Scientist: What stands out on this target is an arginine in a loop, charged but with greasy side chains close by. The target is a YybH family protein from Actinomycetes, and the binder is an antibody Fv. Here are the sequences we start from.

Target: MLDTVYEPEAVFVRRDGVRVSGAERRAANAGILALGRPIEVTPRQVHVAGDLALLIVDWSIEGHLAATATDVAKRGEDGLWRYVIDNPFGIDAP
Starting Fv, VH then VL: VH: QVQLLESGGKLVKPGGSLRLSCAASGFTFSNSYMIWIRQAPGKGLEWISYISSSGKTKIYADSLMGRFTISRDNAKNSLYLQMNSLRTEDTAVYYCARRGEIRINSPGENDDSFHWGQGTLVTVSS VL: DIVMTQSPLSLPVTPGEPASISCRSSQSLDDPLGVMFVEWYLQKPGQSPQLLIYLASNRASGVPDRFSGSGSGTDFTLKISRVEAEDAGVYYCMQALGYPLTFGGGTKVEIK

The predicted pose of the binder on its target:
Amino acid sequence: MLDTVYEPEAVFVRRDGVRVSGAERRAANAGILALGRPIEVTPRQVHVAGDLALLIVDWSIEGHLAATATDVAKRGEDGLWRYVIDNPFGIDAP
Amino acid sequence: QVQLLESGGKLVKPGGSLRLSCAASGFTFSNSYMIWIRQAPGKGLEWISYISSSGKTKIYADSLMGRFTISRDNAKNSLYLQMNSLRTEDTAVYYCARRGEIRINSPGENDDSFHWGQGTLVTVSS
Amino acid sequence: DIVMTQSPLSLPVTPGEPASISCRSSQSLDDPLGVMFVEWYLQKPGQSPQLLIYLASNRASGVPDRFSGSGSGTDFTLKISRVEAEDAGVYYCMQALGYPLTFGGGTKVEIK
Repeated sequence: MLDTVYEPEAVFVRRDGVRVSGAERRAANAGILALGRPIEVTPRQVHVAGDLALLIVDWSIEGHLAATATDVAKRGEDGLWRYVIDNPFGIDAP
Repeated sequence: QVQLLESGGKLVKPGGSLRLSCAASGFTFSNSYMIWIRQAPGKGLEWISYISSSGKTKIYADSLMGRFTISRDNAKNSLYLQMNSLRTEDTAVYYCARRGEIRINSPGENDDSFHWGQGTLVTVSS
Repeated sequence: DIVMTQSPLSLPVTPGEPASISCRSSQSLDDPLGVMFVEWYLQKPGQSPQLLIYLASNRASGVPDRFSGSGSGTDFTLKISRVEAEDAGVYYCMQALGYPLTFGGGTKVEIK
């Protein structure tokens, strides 16, 4: 499910500054889902330039953690938008 | 101002039952995750139960051996702990506490998410 | 269950001197987001516990900057750079990575 919204080479930025992609990103996403808590995502701003979008997104994991992400998405040739950078802690990332 | 006020603590004989209440104000109770924590006299802190904001998810410490039930009434802004088959080792001050999400981008908002009540004493003795 | 081992048990301190409290977890407290879910609480005499530090190193609002937290993995430390009389009480570490939430055994800080 989460992997269907990501480009294969998408980068996920951990709070500790480690940037992961591929199998490591999928493992990190799976770990978040394994918490078994509802996740809410609310776009605050969307800025589009051609096939690129900058997203400012409020998110929360129920009873655990909440932050504002700064994400980048790309529109593919199929017309679908997929994340290429998932930066969940936004300006508070290292 | 966040306030949590426990009530219902009293002296109970072993094997008895008791219901504790926690009245909440100063925040949106129906959006908050709540926990019970206890502290035996002169001892440390022990988490005993958690309930999600909707009340659908409940988690208990194994040490309770199924004897306690957490519940909430969001219309009354109230949290409850039903305590059955009480034992002398259940003697403690019982705290209710709010446990919210840690907000990375708004650190000043986090102190309201970790509020404890003043506690209510349960004594289990013959 | 994640066991939190806290030391020392008792810590008498002269006002103005530093204090340091150690907490060790039985397993790593890293999570998939790279966040350390460790909290420090102070319970003053006759009061309920109050939050000092969350995410291992973040001070709660209103907590003086003489309090600092550090650590990673399994080893965590709370430091008080200059202890004041109001800092007396029992300090607890707690892991919040998963349930059951578990506390250290406490460190009683006494002002001499």

Colleague: That arginine is R15. One caution first: every structure and every change in affinity we discuss is a computer prediction, and no assay stands behind any of it. Residues are counted straight along each chain. I'll mark the binder's as VH or VL; the rest belong to the target.

Scientist: What does the starting interface look like?

Colleague: CDR-H3 runs along the target strand from H64 to T68. VH I102 and VH I104 pair with it backbone to backbone, while VH E101 reaches the loop at E62 and G63. From the other side, CDR-L1 puts VL L33 among F12, I32 and F89, and VL F37 against H64 and L65.

Scientist: Round one is VL V35N, in CDR-L1. What happens?

Colleague: Predicted affinity increases, so N35 joins the running best. The valine only packs against R15; the asparagine packs there and also hydrogen-bonds to it. A polar side chain probably suits the arginine's charge better. VH Y50 also gains a hydrogen bond to E62, and VL D31 now packs on H64.

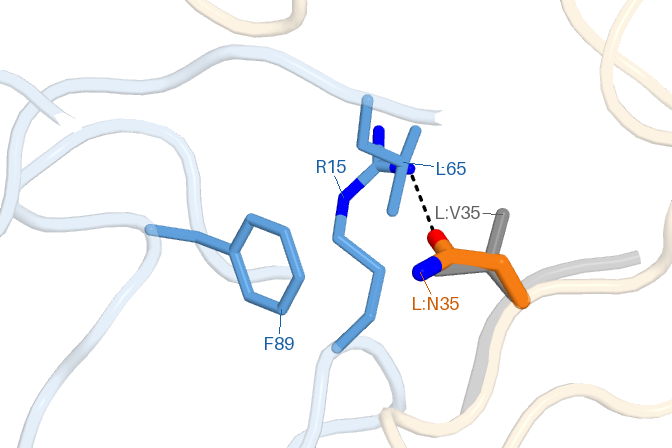
VL V35N near target residues R15, L65 and F89, with the old side chain in gray, the new one in orange and the target in blue. In every panel, a dashed line is a polar contact in that particular model; the discussion ignores those that don't recur across predictions.

Scientist: Next, VH E101Y, in CDR-H3.

Colleague: With this one, predicted affinity decreases, and the running best keeps E101. The glutamate's side chain hydrogen-bonds to the backbone of G63 and lies against E62, G63, H64 and L65. Tyrosine loses that bond and shifts to S60, L65 and A66. Its bulk likely fits poorly beside the glycine.

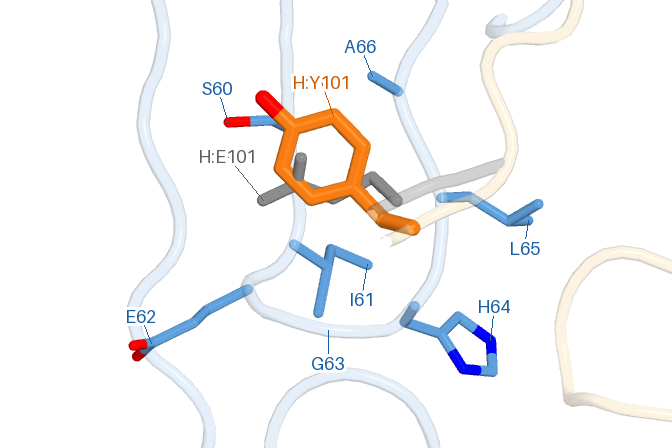
VH E101Y with target residues S60, I61, E62, G63, H64, L65 and A66.

Scientist: Then a pair, VH I104Y/VL V38L.

Colleague: Predicted affinity increases again, and both mutations are carried forward. Y104 keeps the isoleucine's backbone pairing with A66 and its packing on R15, L65, A67 and F89, and adds a hydrogen bond to R15. Tyrosine can offer both an aromatic face and a polar group, which may be why it suits this mixed patch. VL residue 38 has no steady contact with the target before or after, though the round can't rule out a contribution from it. Nearby, VH N105 trades its hydrogen bonds to D92 and the backbones of T68 and F89 for ones to T68 and the backbone of A67.

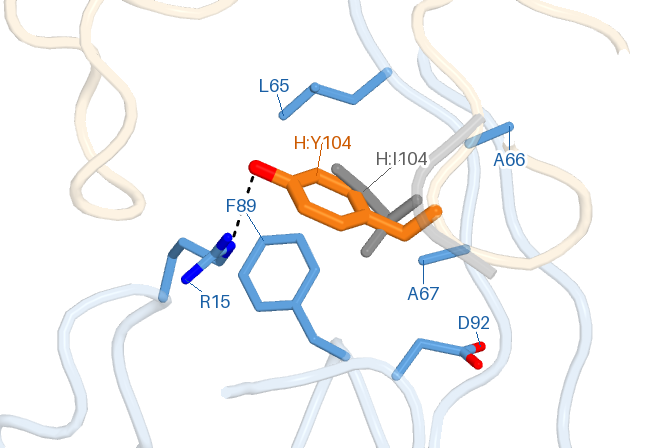
VH I104Y with target residues R15, L65, A66, A67, F89 and D92.

Scientist: What about VH Y33N/R103V, one mutation in CDR-H1 and one in CDR-H3?

Colleague: Predicted affinity decreases, and neither is kept. Y33 packs on E62 and G63, and R103 on A66; their replacements merely graze those residues. Both new side chains are smaller, which probably costs contact. VH N105 also lets go of A67, while VL Y99 picks up R37. How much each mutation contributes can't be told.

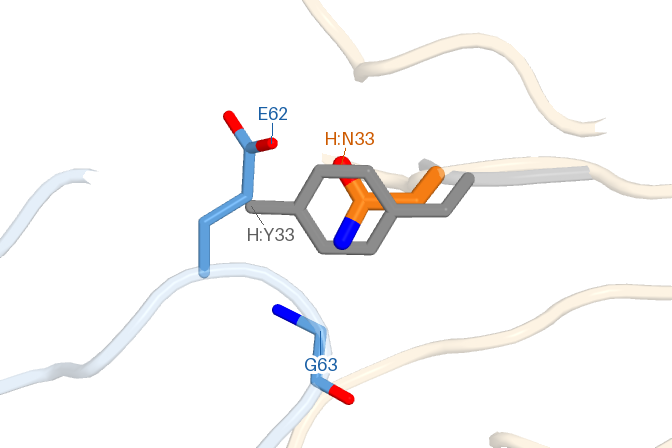
VH Y33N with target residues E62 and G63.

Scientist: VL F37Q comes next, on its own.

Colleague: Predicted affinity falls sharply, so F37 stays. The phenylalanine packs on both H64 and L65, but glutamine holds only H64. A polar side chain is likely a poor partner for that leucine. VH N105 loses its bond to the A67 backbone too, and VL D31 its packing on H64. New contacts do form, a hydrogen bond from VH S53 to E62 and a salt bridge from VL D30 to R14, yet they don't make up for the loss.

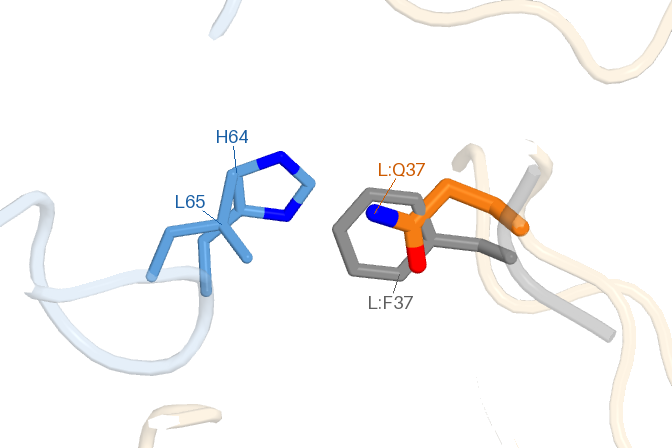
VL F37Q with target residues H64 and L65.

Scientist: And VH I102T, in the middle of CDR-H3?

Colleague: A large drop in predicted affinity, and I102 remains. Its backbone pairs with H64 and A66, and its side chain packs on L65. For the threonine version the model settles on no reliable placement, so there are no new contacts to compare. Threonine is more polar, which may weaken the grip on L65, but that is a guess.

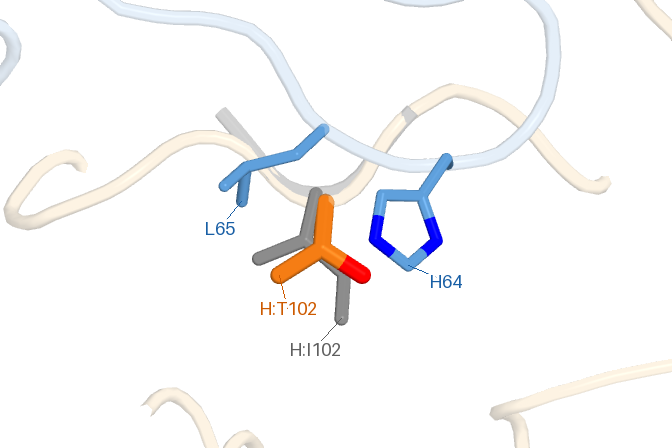
VH I102T with target residues H64 and L65.

Scientist: The following round joins VH N105V/VL D31N.

Colleague: Here predicted affinity decreases sharply, and the running best is unchanged. N105's side chain hydrogen-bonds to T68 and the A67 backbone, and D31's to H64. Valine's side chain can't form hydrogen bonds, a plausible part of the trouble. The modelled complex is too uncertain to show what replaces those contacts, or to divide the blame.

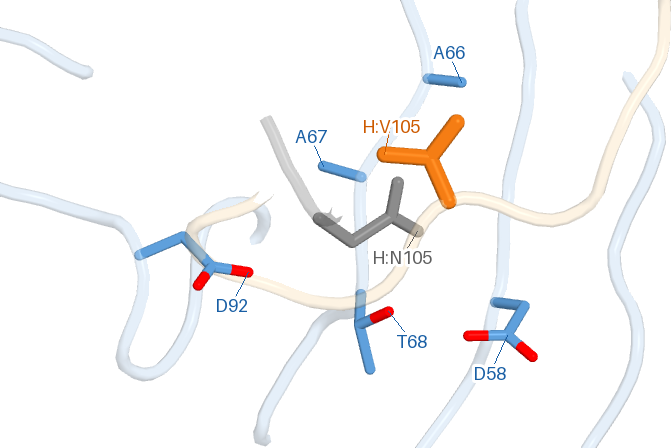
VH N105V laid onto the earlier design's pose, with target residues D58, A66, A67, T68 and D92.

Scientist: Now a triple, VH I102V/N105H/VL P32H.

Colleague: Predicted affinity again decreases by a wide margin; all three are dropped. The residues replaced are I102 on L65, N105 on A67 and T68, and VL P32, which packs on A28, G31 and I32 of a target helix. No dependable pose emerges, so the contacts don't explain the result, and no single mutation can be blamed.

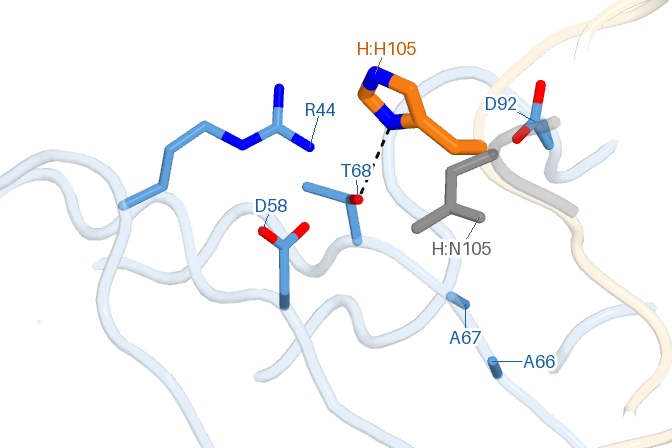
VH N105H with target residues R44, D58, A66, A67, T68 and D92.

Scientist: VL D30L, alone?

Colleague: Predicted affinity is essentially unchanged, so the mutation isn't adopted. D30 has no steady contact with the target, and leucine only brushes R14 and D16. VH Y33 gains a hydrogen bond to E62, with no clear benefit. A position this loosely engaged probably has little say.

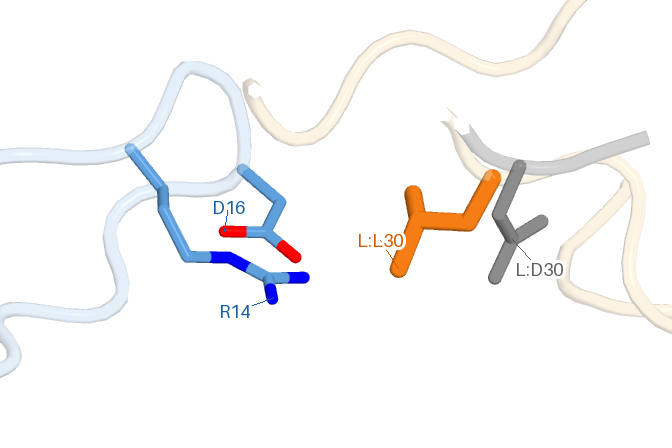
VL D30L with target residues R14 and D16.

Scientist: After that, VH R103A/N105H/VL P32R.

Colleague: Predicted affinity drops steeply, and the running best stands. R103's packing on A66, N105's hydrogen bonds and P32's place against the helix are all put at risk together. Arginine is far larger than proline and may crowd that spot, but without a trustworthy pose the cause stays open.

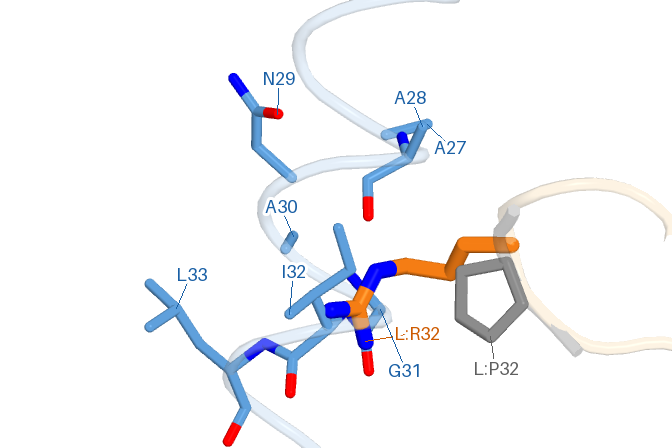
VL P32R laid onto the earlier design's pose, with target residues A27, A28, N29, A30, G31, I32 and L33.

Scientist: VL L33V/N58S, then?

Colleague: That pair also brings a large decrease in predicted affinity, and neither is carried on. L33 packs on F12, I32 and F89 while its backbone bonds to R15; N58, in CDR-L2, barely reaches R15. Valine is shorter and may fill the greasy pocket less well. That's only an inference, since the pose is unreliable and the two mutations came together.

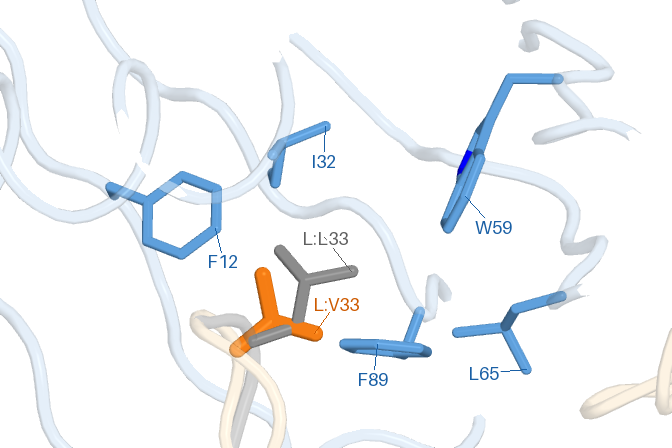
VL L33V with target residues F12, I32, W59, L65 and F89.

Scientist: The next triple is VH Y33H/VL D30L/N35V, which puts valine back at VL 35.

Colleague: Predicted affinity increases, and all three enter the running best. H33 still packs on E62, though no longer on G63, and L30 just touches R14. V35 packs on R15 and L65, as N35 did, and adds F89. Valine's greasy side chain probably suits the phenylalanine.

Scientist: Doesn't that contradict the first round?

Colleague: Not necessarily. The surroundings have changed: N35's hydrogen bond to R15 was already absent from the running best by now, and VH 104 is a tyrosine. VL L33 also gains P88 and VL Y99 gains R37, while VH Y104 gives up A67. D30L was neutral alone, but the gain can't be assigned to any one of the three.

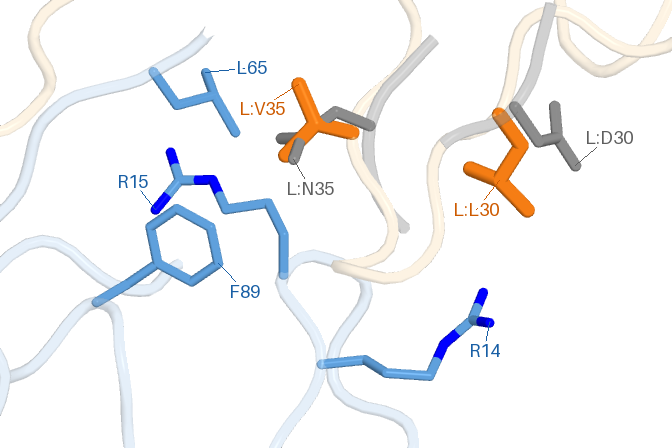
VL N35V and D30L with target residues R14, R15, L65 and F89.

Scientist: VL F37Q returns, now on the new running best.

Colleague: Once more predicted affinity falls sharply, and F37 is kept. Glutamine holds H64 but loses L65, as before. VH N105 also loses its packing on A67 and its hydrogen bonds to T68 and the A67 backbone. The same mismatch between a polar side chain and leucine seems likely.

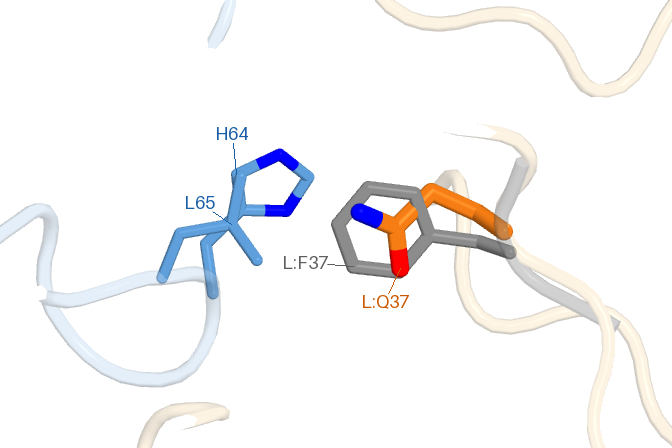
VL F37Q, tried on the newer design, with target residues H64 and L65.

Scientist: How about VH H33R/I102D/VL L30N?

Colleague: A steep fall in predicted affinity, and none is retained. I102 packs on L65, and a charged aspartate is probably unwelcome there. H33 lies on E62, and L30 hardly meets the target. The model gives no firm placement for the variant, so the shares stay unknown.

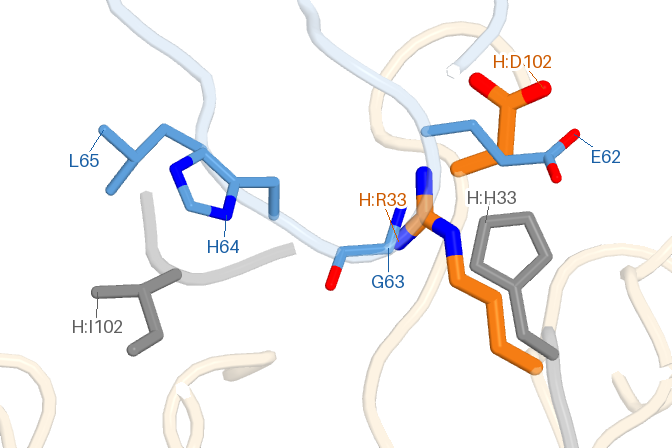
VH H33R and I102D laid onto the earlier design's pose, with target residues E62, G63, H64 and L65.

Scientist: VH S113P/VL F37Q?

Colleague: Predicted affinity decreases, so both are left out. VH residue 113 has no steady target contact in either form. Glutamine at VL 37 again misses L65, likely for want of a greasy surface. VH Y104 lets go of L65 as well, and VL P32 of A28. VH N105 swaps the A67 backbone for D92 and the backbone of T68.

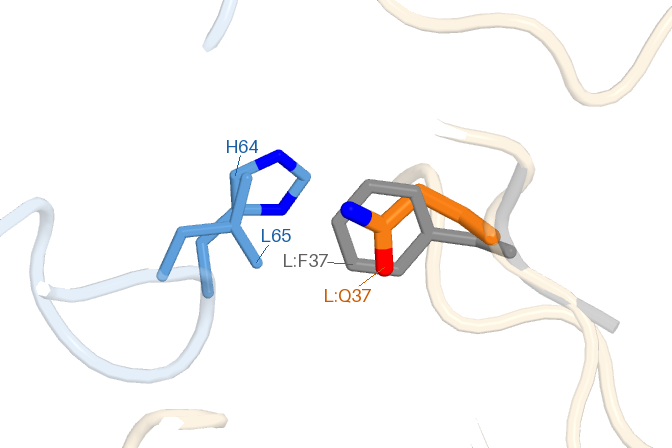
VL F37Q, from the round with VH S113P, with target residues H64 and L65.

Scientist: And VH G55S/VL F37Q?

Colleague: Predicted affinity decreases here too, and the running best holds. VH residue 55 doesn't steadily touch the target, as glycine or as serine. This time Q37 hydrogen-bonds to H64, but L65 is still lost, and the new bond apparently doesn't compensate. VH E101 gains packing on A66, while VH N105 loses its bond to the A67 backbone.

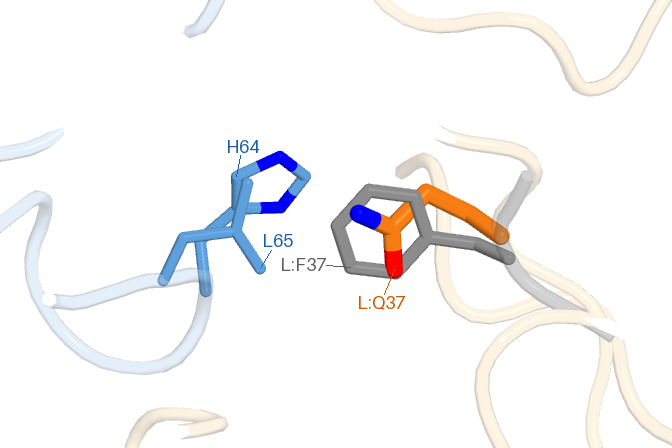
VL F37Q, from the round with VH G55S, with target residues H64 and L65.

Scientist: So which design comes out on top?

Colleague: The one from the Y33H/D30L/N35V round. Against the start it carries VH Y33H/I104Y and VL D30L/V38L, with VL 35 back to valine, and its predicted affinity is much higher.

Best design, VH then VL: VH: QVQLLESGGKLVKPGGSLRLSCAASGFTFSNSHMIWIRQAPGKGLEWISYISSSGKTKIYADSLMGRFTISRDNAKNSLYLQMNSLRTEDTAVYYCARRGEIRYNSPGENDDSFHWGQGTLVTVSS VL: DIVMTQSPLSLPVTPGEPASISCRSSQSLLDPLGVMFLEWYLQKPGQSPQLLIYLASNRASGVPDRFSGSGSGTDFTLKISRVEAEDAGVYYCMQALGYPLTFGGGTKVEIK

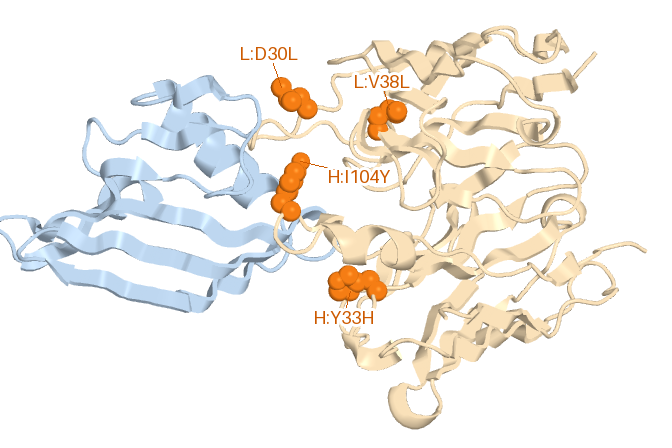
The whole final complex, with the target in pale blue, the binder in pale orange and the side chains that differ from the start as orange spheres.

Scientist: What does this target want from a binder, then?

Colleague: The predictions favor a greasy, well-filled contact around L65. VL F37 is the clearest case: glutamine there lowers predicted affinity every time, alone or in company. VH I102 looks nearly as firm, since threonine alone is very costly; valine and aspartate also fail, but only alongside other mutations. VL L33 seems to want its full length among F12, I32 and F89, though valine was tested only with a second change.

Scientist: And the polar positions?

Colleague: They favor an acid at VH 101, where glutamate bonds to the G63 backbone and tyrosine does worse. Asparagine looks right at VH 105, beside A67 and T68; valine and histidine appear only in failing combinations, so that is less certain. Near R15, tyrosine at VH 104 came in with a gain shared with V38L, and VL 35 accepts asparagine or valine depending on its neighbors.

Scientist: Where is there freedom, and what should a designer avoid?

Colleague: VL 30 tolerates aspartate or leucine. VH 33 has worked as tyrosine or histidine against E62, while asparagine and arginine sit in losing combinations. Proline at VL 32 is best left against the helix, though its replacements were never tested alone. Above all, the predictions advise against putting polar or charged side chains over L65, or counting on one new hydrogen bond to repay lost greasy contact.